# Two Helices on a Greasy Ridge: Designing a Binder for a YbjN-Domain Protein

This target posed a problem of mixed chemistry. Much of the surface to be covered was greasy: F93, V96, A98, V100 and V101 lay along one stretch, with I28, F26, V15 and L33 close by on the strands. Set among these were charged residues, notably R10, D13 and D105. A binder therefore had to bury oily side chains against the first group while placing charges of the right sign beside the second.

The target was a YbjN domain-containing protein from Corynebacterium, and the binder was a 76-residue minibinder. Every structure here, and every effect on binding, came from computation and a score of the modelled interface; nothing was measured in a laboratory.

Target sequence: MAKENVVFERLDDQVRTGFVDQSIVFSISGNYLVASSQWRGEIPVARAADVLGLCHEWNLHQLMPSLRFHNRDAETLALTAVRSFRVAEGVSFNQVGAFVVTSIDAFMACWNNAAVQLPDYVSWDEEL

Starting binder sequence: EDEIEEVMDEFKAEFKENGIDVEEVKIWFKRFIKIFKKQNSPEEIKNAVRIFFGIWLAIYEELAKRSKQDEDDDNN

Modelled complex:
Amino acid sequence: MAKENVVFERLDDQVRTGFVDQSIVFSISGNYLVASSQWRGEIPVARAADVLGLCHEWNLHQLMPSLRFHNRDAETLALTAVRSFRVAEGVSFNQVGAFVVTSIDAFMACWNNAAVQLPDYVSWDEEL
Amino acid sequence: EDEIEEVMDEFKAEFKENGIDVEEVKIWFKRFIKIFKKQNSPEEIKNAVRIFFGIWLAIYEELAKRSKQDEDDDNN
């Protein structure tokens, strides 16, 4: 579960963190530093058309993150946001910091949009 | 902010030892605290910045480990 306070875990070669509305994982896959986030909202599969539209509109107008969805289980969908940065030629300390901050900032923006578009599935206390 | 300067002071030796550009780190710390729209107490801001730096270091160390490992594989 996401918490009010920012905490993180270093597990295997992943760094995991989260907020009240999302979980976030930073990992390394091949030549890429990958940031991914899953929105806490659980959306009924009956709303798949709306979710597809939300993902399409976001991806059409935003360079990052890429918005996707998948079945959380047989009855619900989950929204996921993904961003990657190529590190094959090496990466500076400051580039890593920039990636972390801009990724979290972008995830916050896309999930704020999701909360506006799909308010019925915001089941937690958002802090204003 | 004063909170950023306090955290920067806590890590000053570590910045110097690792050759970290203090002015660029400060920029990213400032950018990071703006993400926390609700957090206004000095203690909460400082804790958030410390956690952010922890995440930053953890990722950088993992990337450095992989780069070193790749060089060893290439040599062998």
């Amino acid at each position: 579960m996401a918490k009010e306070n920012v905490v993180f875990e270093r597990l295997d070669d992943q760094v995991r963190t989260g907020f009240v509305d999302q979980s976030i994982v930073f990992s390394i896959s091949g030549n890429y530093l990958v940031a991914s986030s899953q929105w806490r909202g659980e959306i009924p599969v009956a709303r798949a058309a709306d979710v597809l539209g939300l993902c399409h509109e976001w991806n059409l107008h935003q360079l990052m993150p890429s918005l996707r969805f998948h079945n959380r289980d047989a009855e619900t969908l989950a929204l996921t946001a993904v961003r990657s940065f190529r590190v094959a030629e090496g990466v500076s300390f400051n580039q890593v910091g920039a990636f972390v901050v801009t990724s979290i900032d972008a995830f916050m923006a896309c999930w704020n949009n999701a909360a506006v578009q799909l308010p019925d599935y915001v089941s937690w206390d958002e802090e204003l | 902010e004063d909170e950023i300067e306090e955290v920067m002071d806590e890590f000053k030796a570590e910045f110097k030892e690792n050759g970290i550009d203090v002015e660029e780190v400060k920029i990213w710390f400032k950018r990071f605290i703006k993400i926390f729209k609700k957090q206004n107490s000095p203690e909460e801001i400082k804790n958030a910045v410390r956690i952010f730096f922890g995440i930053w270091l953890a990722i950088y160390e993992e990337l450095a480990k992989r780069s070193k490992q790749d060089e060893d594989d290439d040599n062998n």

In the starting model, two binder helices did most of the work. Helix 3 ran from F93 to the strand residues: its W56, F53, L57 and Y60 met the target's F93, I59 sat among V15, F26, L33 and V96, and E61, E62 and R66 paired with R10 and D13. Helix 2 placed W28, R31 and I35 near V101 and D105. Each mutant below was compared with the parent sequence, meaning the best design so far, and replaced it only if it scored higher.

## Helix 3 over I28 and F93

The first mutant carried L to N at position 63, near the far end of binder helix 3. It scored far below the parent sequence, which was kept. L63 had rested against the target's I28, an oily contact between two branched aliphatic side chains. The model gave no trustworthy placement for N63, so its new contacts are unknown. A likely reason is that a polar amide is a poor partner for a greasy residue such as I28.

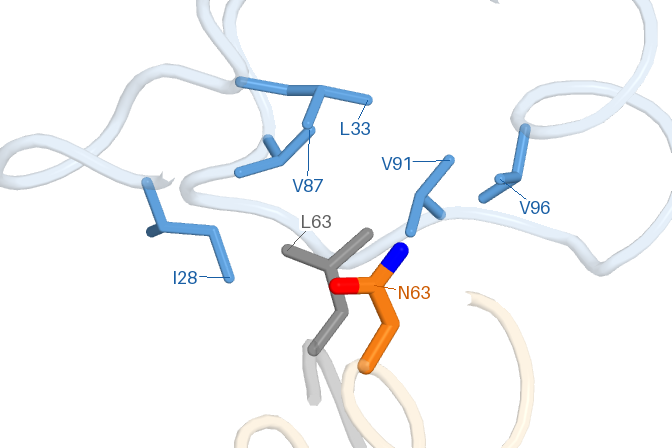
L63N in the binder, with the old side chain gray, the new one orange and the target's I28, L33, V87, V91 and V96 blue. Here and below, any dashes link polar atoms that lie close in one sampled model; the text counts only contacts that most of the models share.

The next mutant combined three mutations: K to H at position 38, F to I at position 53 and Y to M at position 60. It was inferior by the score, and the parent sequence stayed. K38, on helix 2, had formed a salt bridge with the target's E127, while F53 and Y60, on helix 3, had both lain against F93. The mutant's pose was too uncertain to read new contacts from. Weaker charge pairing at 38 and the loss of aromatic rings near F93 are both possible causes, and this mutant could not separate them.

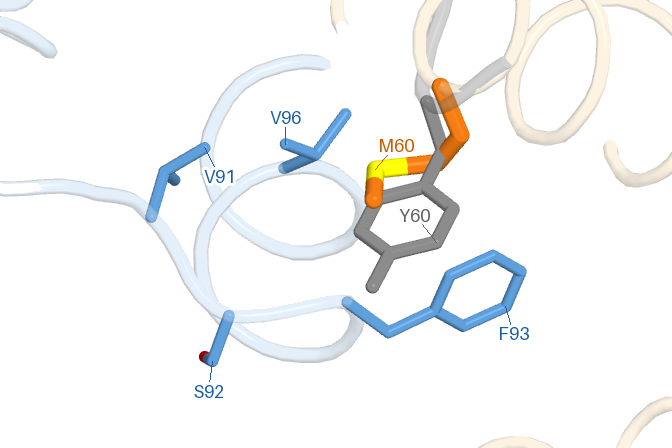
Y60M in the binder, shown with the target's V91, S92, F93 and V96.

Y to M at position 60 was then tried alone. Predicted affinity was essentially unchanged, and the parent sequence was retained. M60 still covered the target's F93 and also reached V96, while the salt bridge to D13 passed from the binder's R66 to its K65. Methionine is large, flexible and greasy, which probably let it stand in for the tyrosine ring. On its own, then, this mutation did not reproduce the drop seen in the triple mutant, which points towards positions 38 and 53 or to the combination.

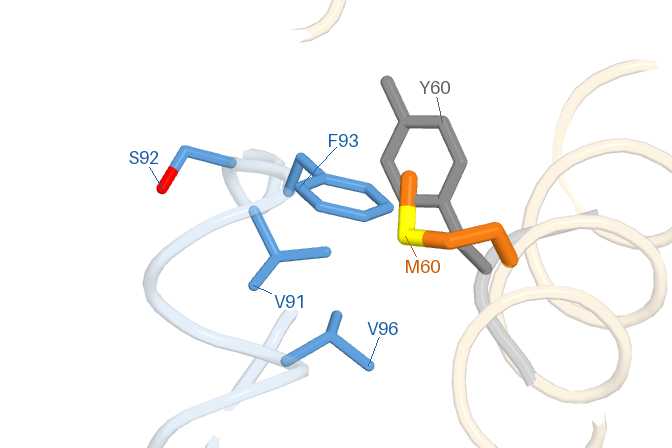
Y60M as a single mutation, shown with the target's V91, S92, F93 and V96.

## Helix 3 between V6, R10 and F93

I to Q at position 51, near the start of helix 3, scored above the parent sequence and became the new parent. I51 had touched the target's V6 and V7, and Q51 touched the same two residues. The listed contacts therefore do not explain the gain. One tentative idea is that a longer, unbranched side chain suited this spot better than isoleucine's branched one.

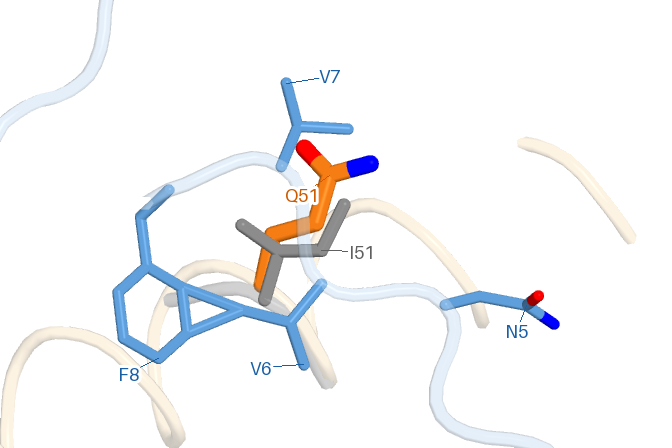
I51Q in the binder, shown with the target's N5, V6, V7 and F8.

The following mutant joined R to L at position 50, I to A at position 59 and E to H at position 61, all on helix 3. Predicted affinity was far lower, so the parent sequence did not change. R50 had no lasting contact with the target. I59, by contrast, was surrounded by the target's V15, F26, L33 and V96, and E61 formed a salt bridge with R10. No reliable pose was available for the mutant. Alanine is too small to fill isoleucine's space, and histidine lacks glutamate's negative charge, so either change could have contributed; the trial does not divide the blame.

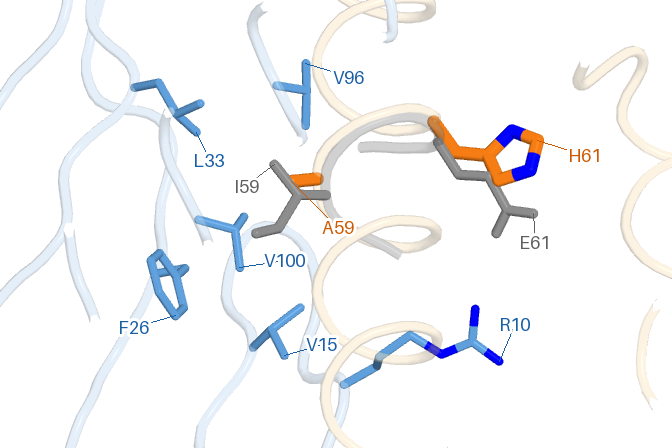
I59A and E61H in the binder, shown with the target's R10, V15, F26, L33, V96 and V100.

Next came V to T at position 25, F to H at position 36 and L to V at position 63. Together they were expected to hurt binding, and the parent sequence stood. On helix 2, V25 had only grazed the target's F93 and N94, and T25 grazed F93 alone. F36 had met F19, as did H36. On helix 3, both L63 and V63 touched I28 and V91. With contacts so nearly preserved, the map says little about the cause. All three replacements were smaller or more polar, which may have weakened greasy packing overall.

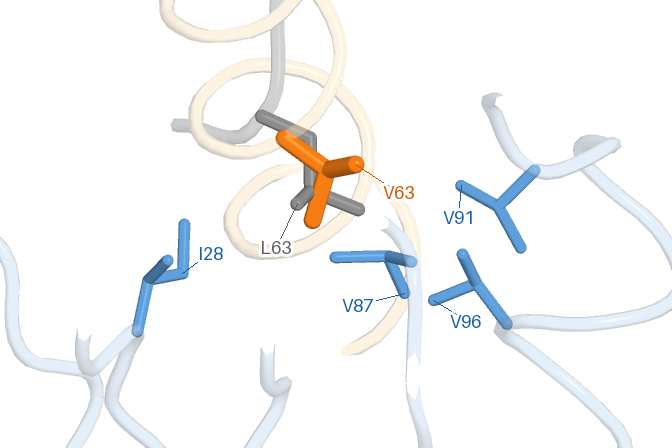
L63V in the binder, shown with the target's I28, V87, V91 and V96.

A double mutant then paired I to M at position 20, in the loop before helix 2, with E to Q at position 61 on helix 3. It scored below the parent sequence, which remained in place. M20 kept the contact that I20 had made with the target's F93. At 61, a salt bridge with R10 gave way to a hydrogen bond, and elsewhere the binder's F32 lost its contact with V101. Swapping a charged partner for a neutral one beside an arginine is a plausible reason, though the change at 20 was never tested apart from it.

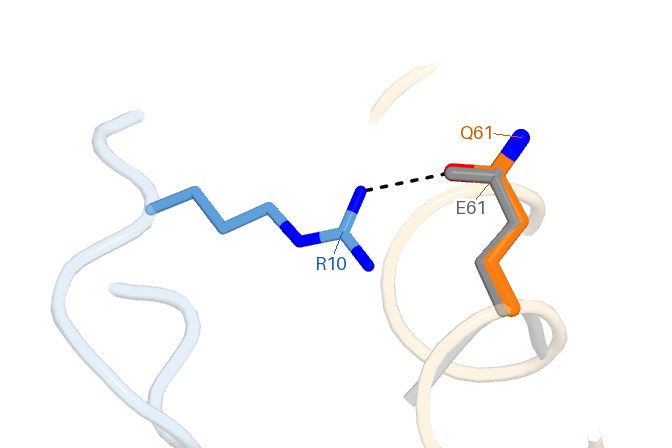
E61Q in the binder, shown with the target's R10.

F to D at position 53, in the first half of helix 3, was made alone. By the score it was greatly inferior, and the parent sequence was kept. F53 had lain against the target's F93, whereas D53 kept no lasting contact with the target at all. The likely reason is simple: a small, negatively charged side chain cannot replace an aromatic ring against another aromatic ring.

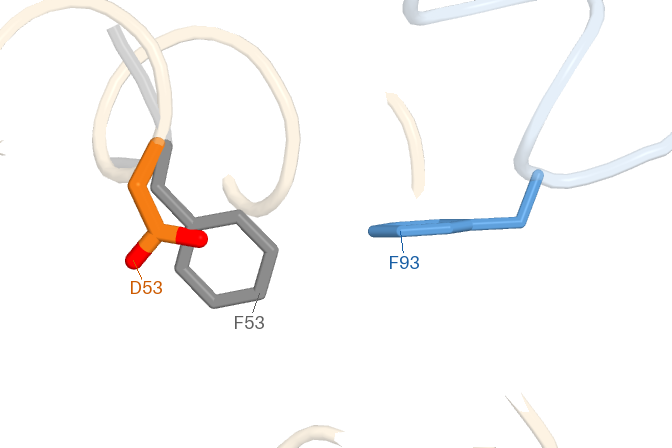
F53D in the binder, shown with the target's F93.

## Grease and charge along helix 3

The next mutant held Q to R at position 51 and W to P at position 56, both on helix 3. Predicted affinity decreased, and the parent sequence was unchanged. R51 exchanged the contact with the target's V6 for one with F19 and gained a hydrogen bond to T17. W56 had covered F93, V96 and G97 while its side chain bonded to the backbone of F93; P56 still touched those residues, and V100 too, but that hydrogen bond was gone. The binder's F53 also lost F93. Proline fits badly inside a helix, a probable source of trouble, but the two mutations were not separated.

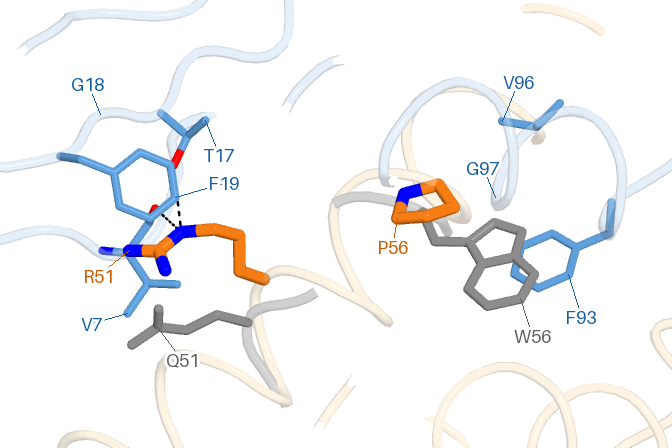
Q51R and W56P in the binder, shown with the target's V7, T17, G18, F19, F93, V96 and G97.

Q to M at position 51 was tried alone. It scored level with the parent sequence, so nothing was carried forward. M51 touched the target's V7 and F19, where Q51 had touched V6 and V7. Glutamine and methionine differ in polarity but are similar in length and both unbranched, which suggests that shape mattered more than polarity here.

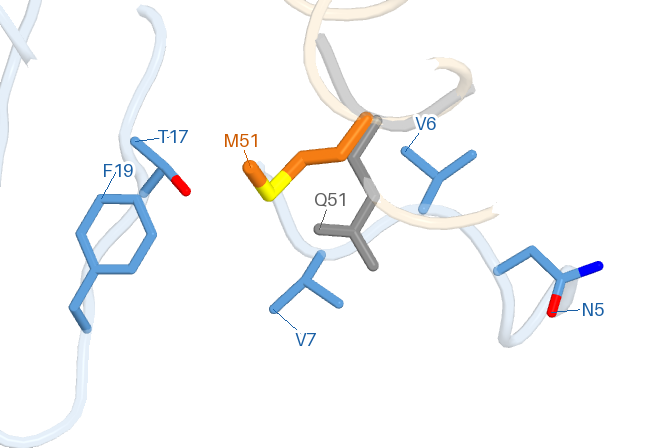
Q51M in the binder, shown with the target's N5, V6, V7, T17 and F19.

E to L at position 61 gave a cleaner view of the place beside the target's R10. The mutant was inferior by the score, and the parent sequence held. The salt bridge between E61 and R10 disappeared, and L61 found no lasting contact of its own. Nearby, the binder's Y60 gained V96 and E62 gained I28, yet the score still fell. Leucine has no charge to offer an arginine, which probably accounts for the loss.

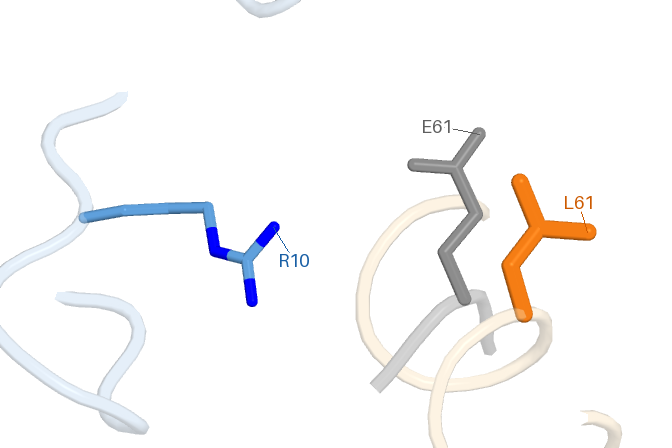
E61L in the binder, shown with the target's R10.

The following mutant paired F to I at position 32, on helix 2, with A to E at position 58, on helix 3. It was expected to hurt binding, and the parent sequence stayed. F32 had met the target's V101, while I32 only brushed I104. A58 had sat against R10 and V15; E58 reached F8 and formed a salt bridge with R10, but the one from E61 to R10 was lost, as was the contact of the binder's I59 with V15. The new glutamate seems to have replaced an existing charge pair rather than added one. How much each mutation cost remains unresolved.

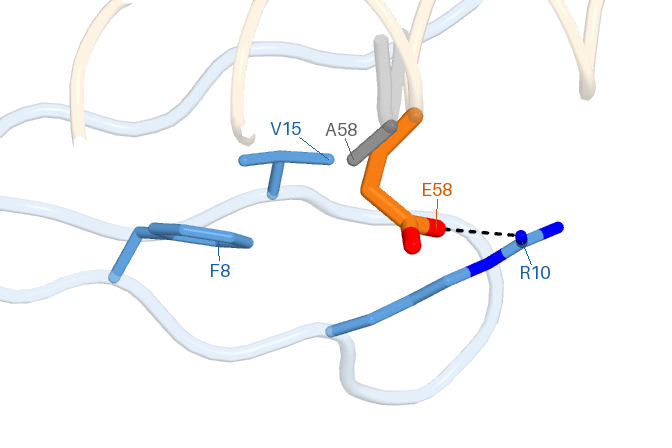
A58E in the binder, shown with the target's F8, R10 and V15.

Two more helix 3 positions changed together: R to K at position 50 and E to R at position 62. Predicted affinity was lower, and the parent sequence was retained. Neither R50 nor K50 had a lasting contact with the target. E62 had bridged to the target's R10, although it also sat close to D13, a residue of like charge. R62 touched D13 and its side chain bonded to the backbone of D12, but the salt bridge to R10 was gone, and so was the one between the binder's R66 and D13. Reversing the charge probably cost more in lost pairing than it relieved in repulsion near D13.

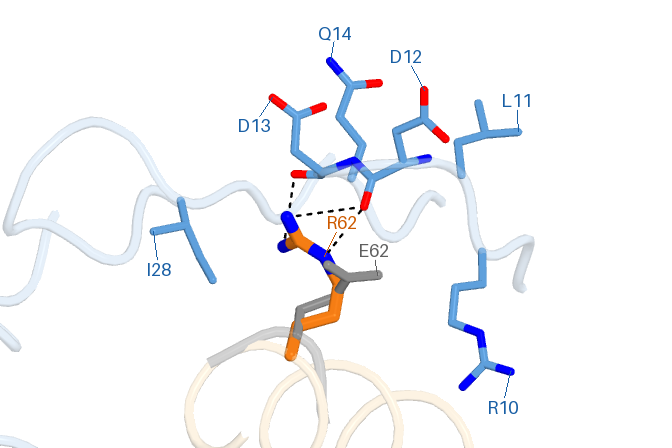
E62R in the binder, shown with the target's R10, L11, D12, D13, Q14 and I28.

## Both helices, from N94 to F8

On helix 2, E to D at position 24 was combined with F to Y at position 32. This mutant scored above the parent sequence and took its place. E24 had touched the target's N94 and hydrogen-bonded to it; D24 kept the contact without that bond, while the binder's W28 gained a hydrogen bond to N94. Y32 held on to V101, as F32 had, and added I104. Tyrosine keeps the aromatic ring and so could preserve the greasy contact, but the gain belongs to the pair, since neither mutation was tested alone.

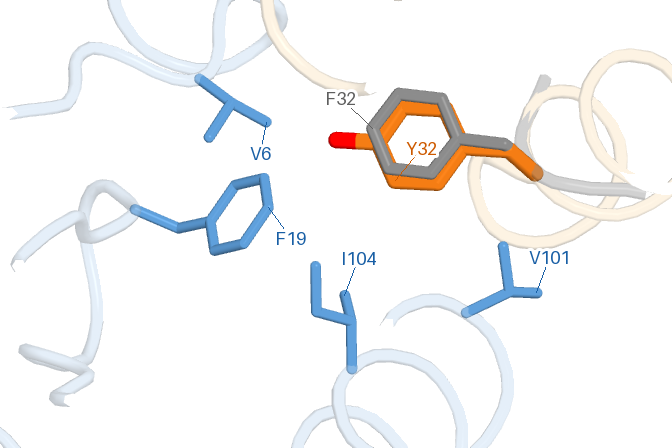
F32Y in the binder, shown with the target's V6, F19, V101 and I104.

G to K at position 54, in the first half of helix 3, was made by itself. It was expected to hurt, and the parent sequence was not replaced. G54 had barely met the target's F8, whereas K54 lay against it. Around helix 2, D24 lost its contact with N94 and R31 lost V101, while W28 turned from the hydrogen bond with N94 to one with that residue's backbone. Lysine is long and charged where glycine has no side chain, so it may have disturbed the close fit near F8.

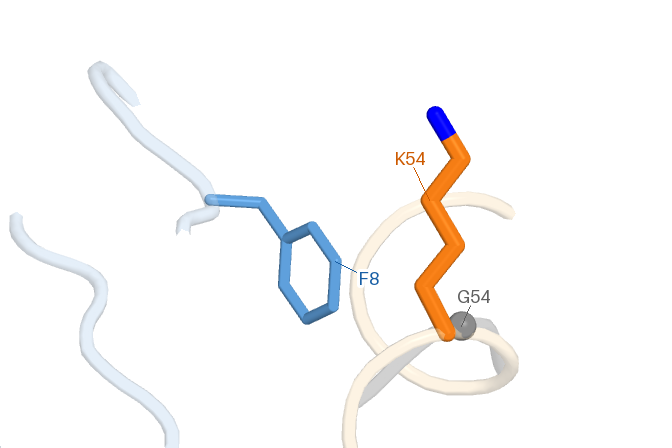
G54K in the binder, shown with the target's F8.

W to L at position 56 and S to E at position 67 were then introduced together on helix 3. Predicted affinity was much lower, leaving the parent sequence as it was. W56 had covered the target's F93, V96 and G97, with a side-chain hydrogen bond to the backbone of F93; S67 had no lasting contact. The model could not settle on a pose for the mutant. Leucine is smaller than tryptophan and cannot form that hydrogen bond, a likely contributor, although S67E cannot be cleared.

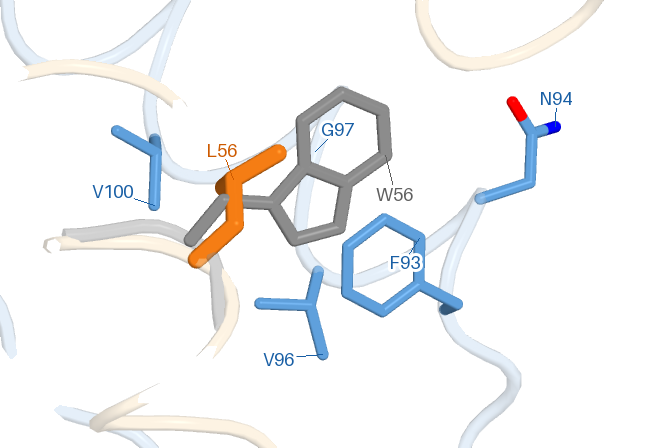
W56L in the binder, shown with the target's F93, N94, V96, G97 and V100.

E to K at position 43, at the start of helix 3, made no real difference by the score, and the parent sequence was kept. Neither side chain had a lasting contact with the target. That distance is reason enough for even a reversal of charge to matter little.

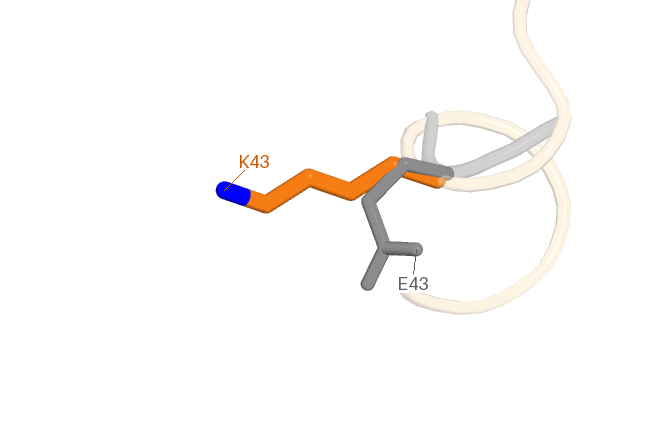
E43K in the binder, at a position with no target residue close enough to be drawn.

E to K at position 43 and G to K at position 54 then returned together with Q to Y at position 39, near the end of helix 2. The triple mutant was superior by the score and became the new parent. Q39 had made no lasting contact; Y39 lay against the target's D105 and M108, and its side chain hydrogen-bonded to D105 and to that residue's backbone. K43 remained out of reach and K54 only grazed F8. The binder's F15 and V25 gained F93, though R31 again lost V101. Tyrosine joins a ring to a polar hydroxyl, which suits a neighborhood holding both a greasy and an acidic residue. Since E43K alone had been neutral and G54K alone unfavorable, Q39Y is the likeliest source of the gain, but it was never tested by itself.

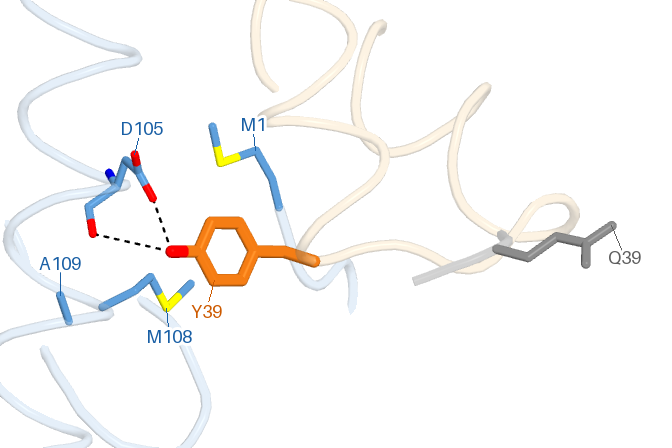
Q39Y in the binder, shown with the target's M1, D105, M108 and A109.

Another triple mutant carried V to F at position 25, on helix 2, with L to Y at position 57 and E to W at position 61, on helix 3. It scored far below the parent sequence, which was kept. V25 and L57 had both rested against the target's F93; F25 lost lasting contact and Y57 only skimmed it. W61 gave up the salt bridge to R10, and the binder's K65 now stood near R10 with the same charge. Losing the negative charge at 61 probably contributed, but the three effects cannot be told apart.

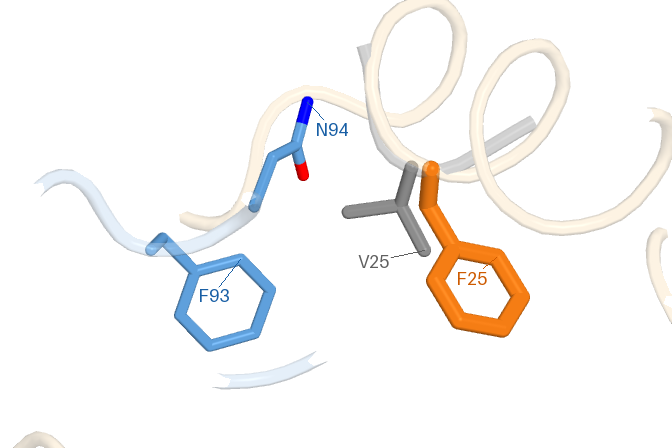
V25F in the binder, shown with the target's F93 and N94.

The best design overall was therefore the Q39Y, E43K and G54K mutant, which also carried I51Q, E24D and F32Y from earlier steps. Its predicted affinity was far higher than that of the starting design, and its modelled interface was confident.

Final binder sequence: EDEIEEVMDEFKAEFKENGIDVEDVKIWFKRYIKIFKKYNSPKEIKNAVRQFFKIWLAIYEELAKRSKQDEDDDNN

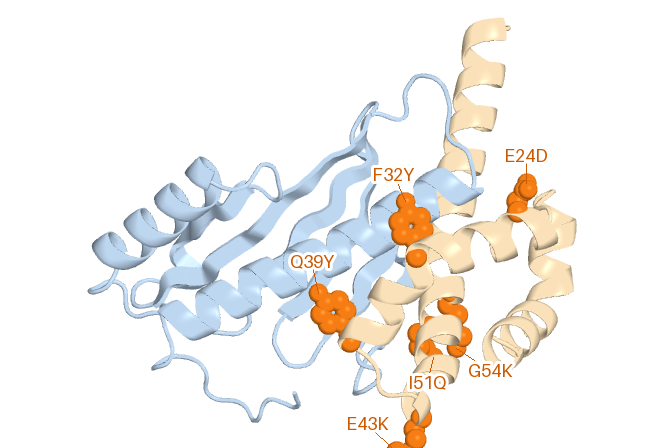
The whole final complex, with the target pale blue, the binder pale orange and the side chains that differ from the start as orange spheres.

## What this target wants from a binder

The predictions favor a broad greasy face on helix 3. Position 63 wants an aliphatic side chain against the target's I28: asparagine was strongly unfavorable, while valine was tried only in company. Position 53 should not carry a negative charge, although F53 was not among the main contacts of the final model. W56 looks valuable for covering F93, V96 and G97 and for its hydrogen bond, but both replacements there came with a second mutation. I59 fills a greasy pocket, and its one replacement, alanine, was likewise not tested alone. Position 60 is more forgiving, since methionine matched tyrosine.

Charge must match its partner. Position 61 favors glutamate facing R10: leucine alone lowered the score, and the mutants containing glutamine, histidine or tryptophan there also fell. E62 supports the same arginine, and R66 pairs with D13. Adding another glutamate at 58 came with the loss of E61's salt bridge, so the small alanine is the safer choice.

On helix 2, the predictions favor an aromatic residue at 32 near V101 and tyrosine at 39 beside D105 and M108, with the reservation that both gains came from combinations. At 51, unbranched glutamine or methionine is preferred to isoleucine. Position 43 appears free to vary. Lysine at 54 deserves caution: it was unfavorable alone, and its presence in the final design does not show that it helps.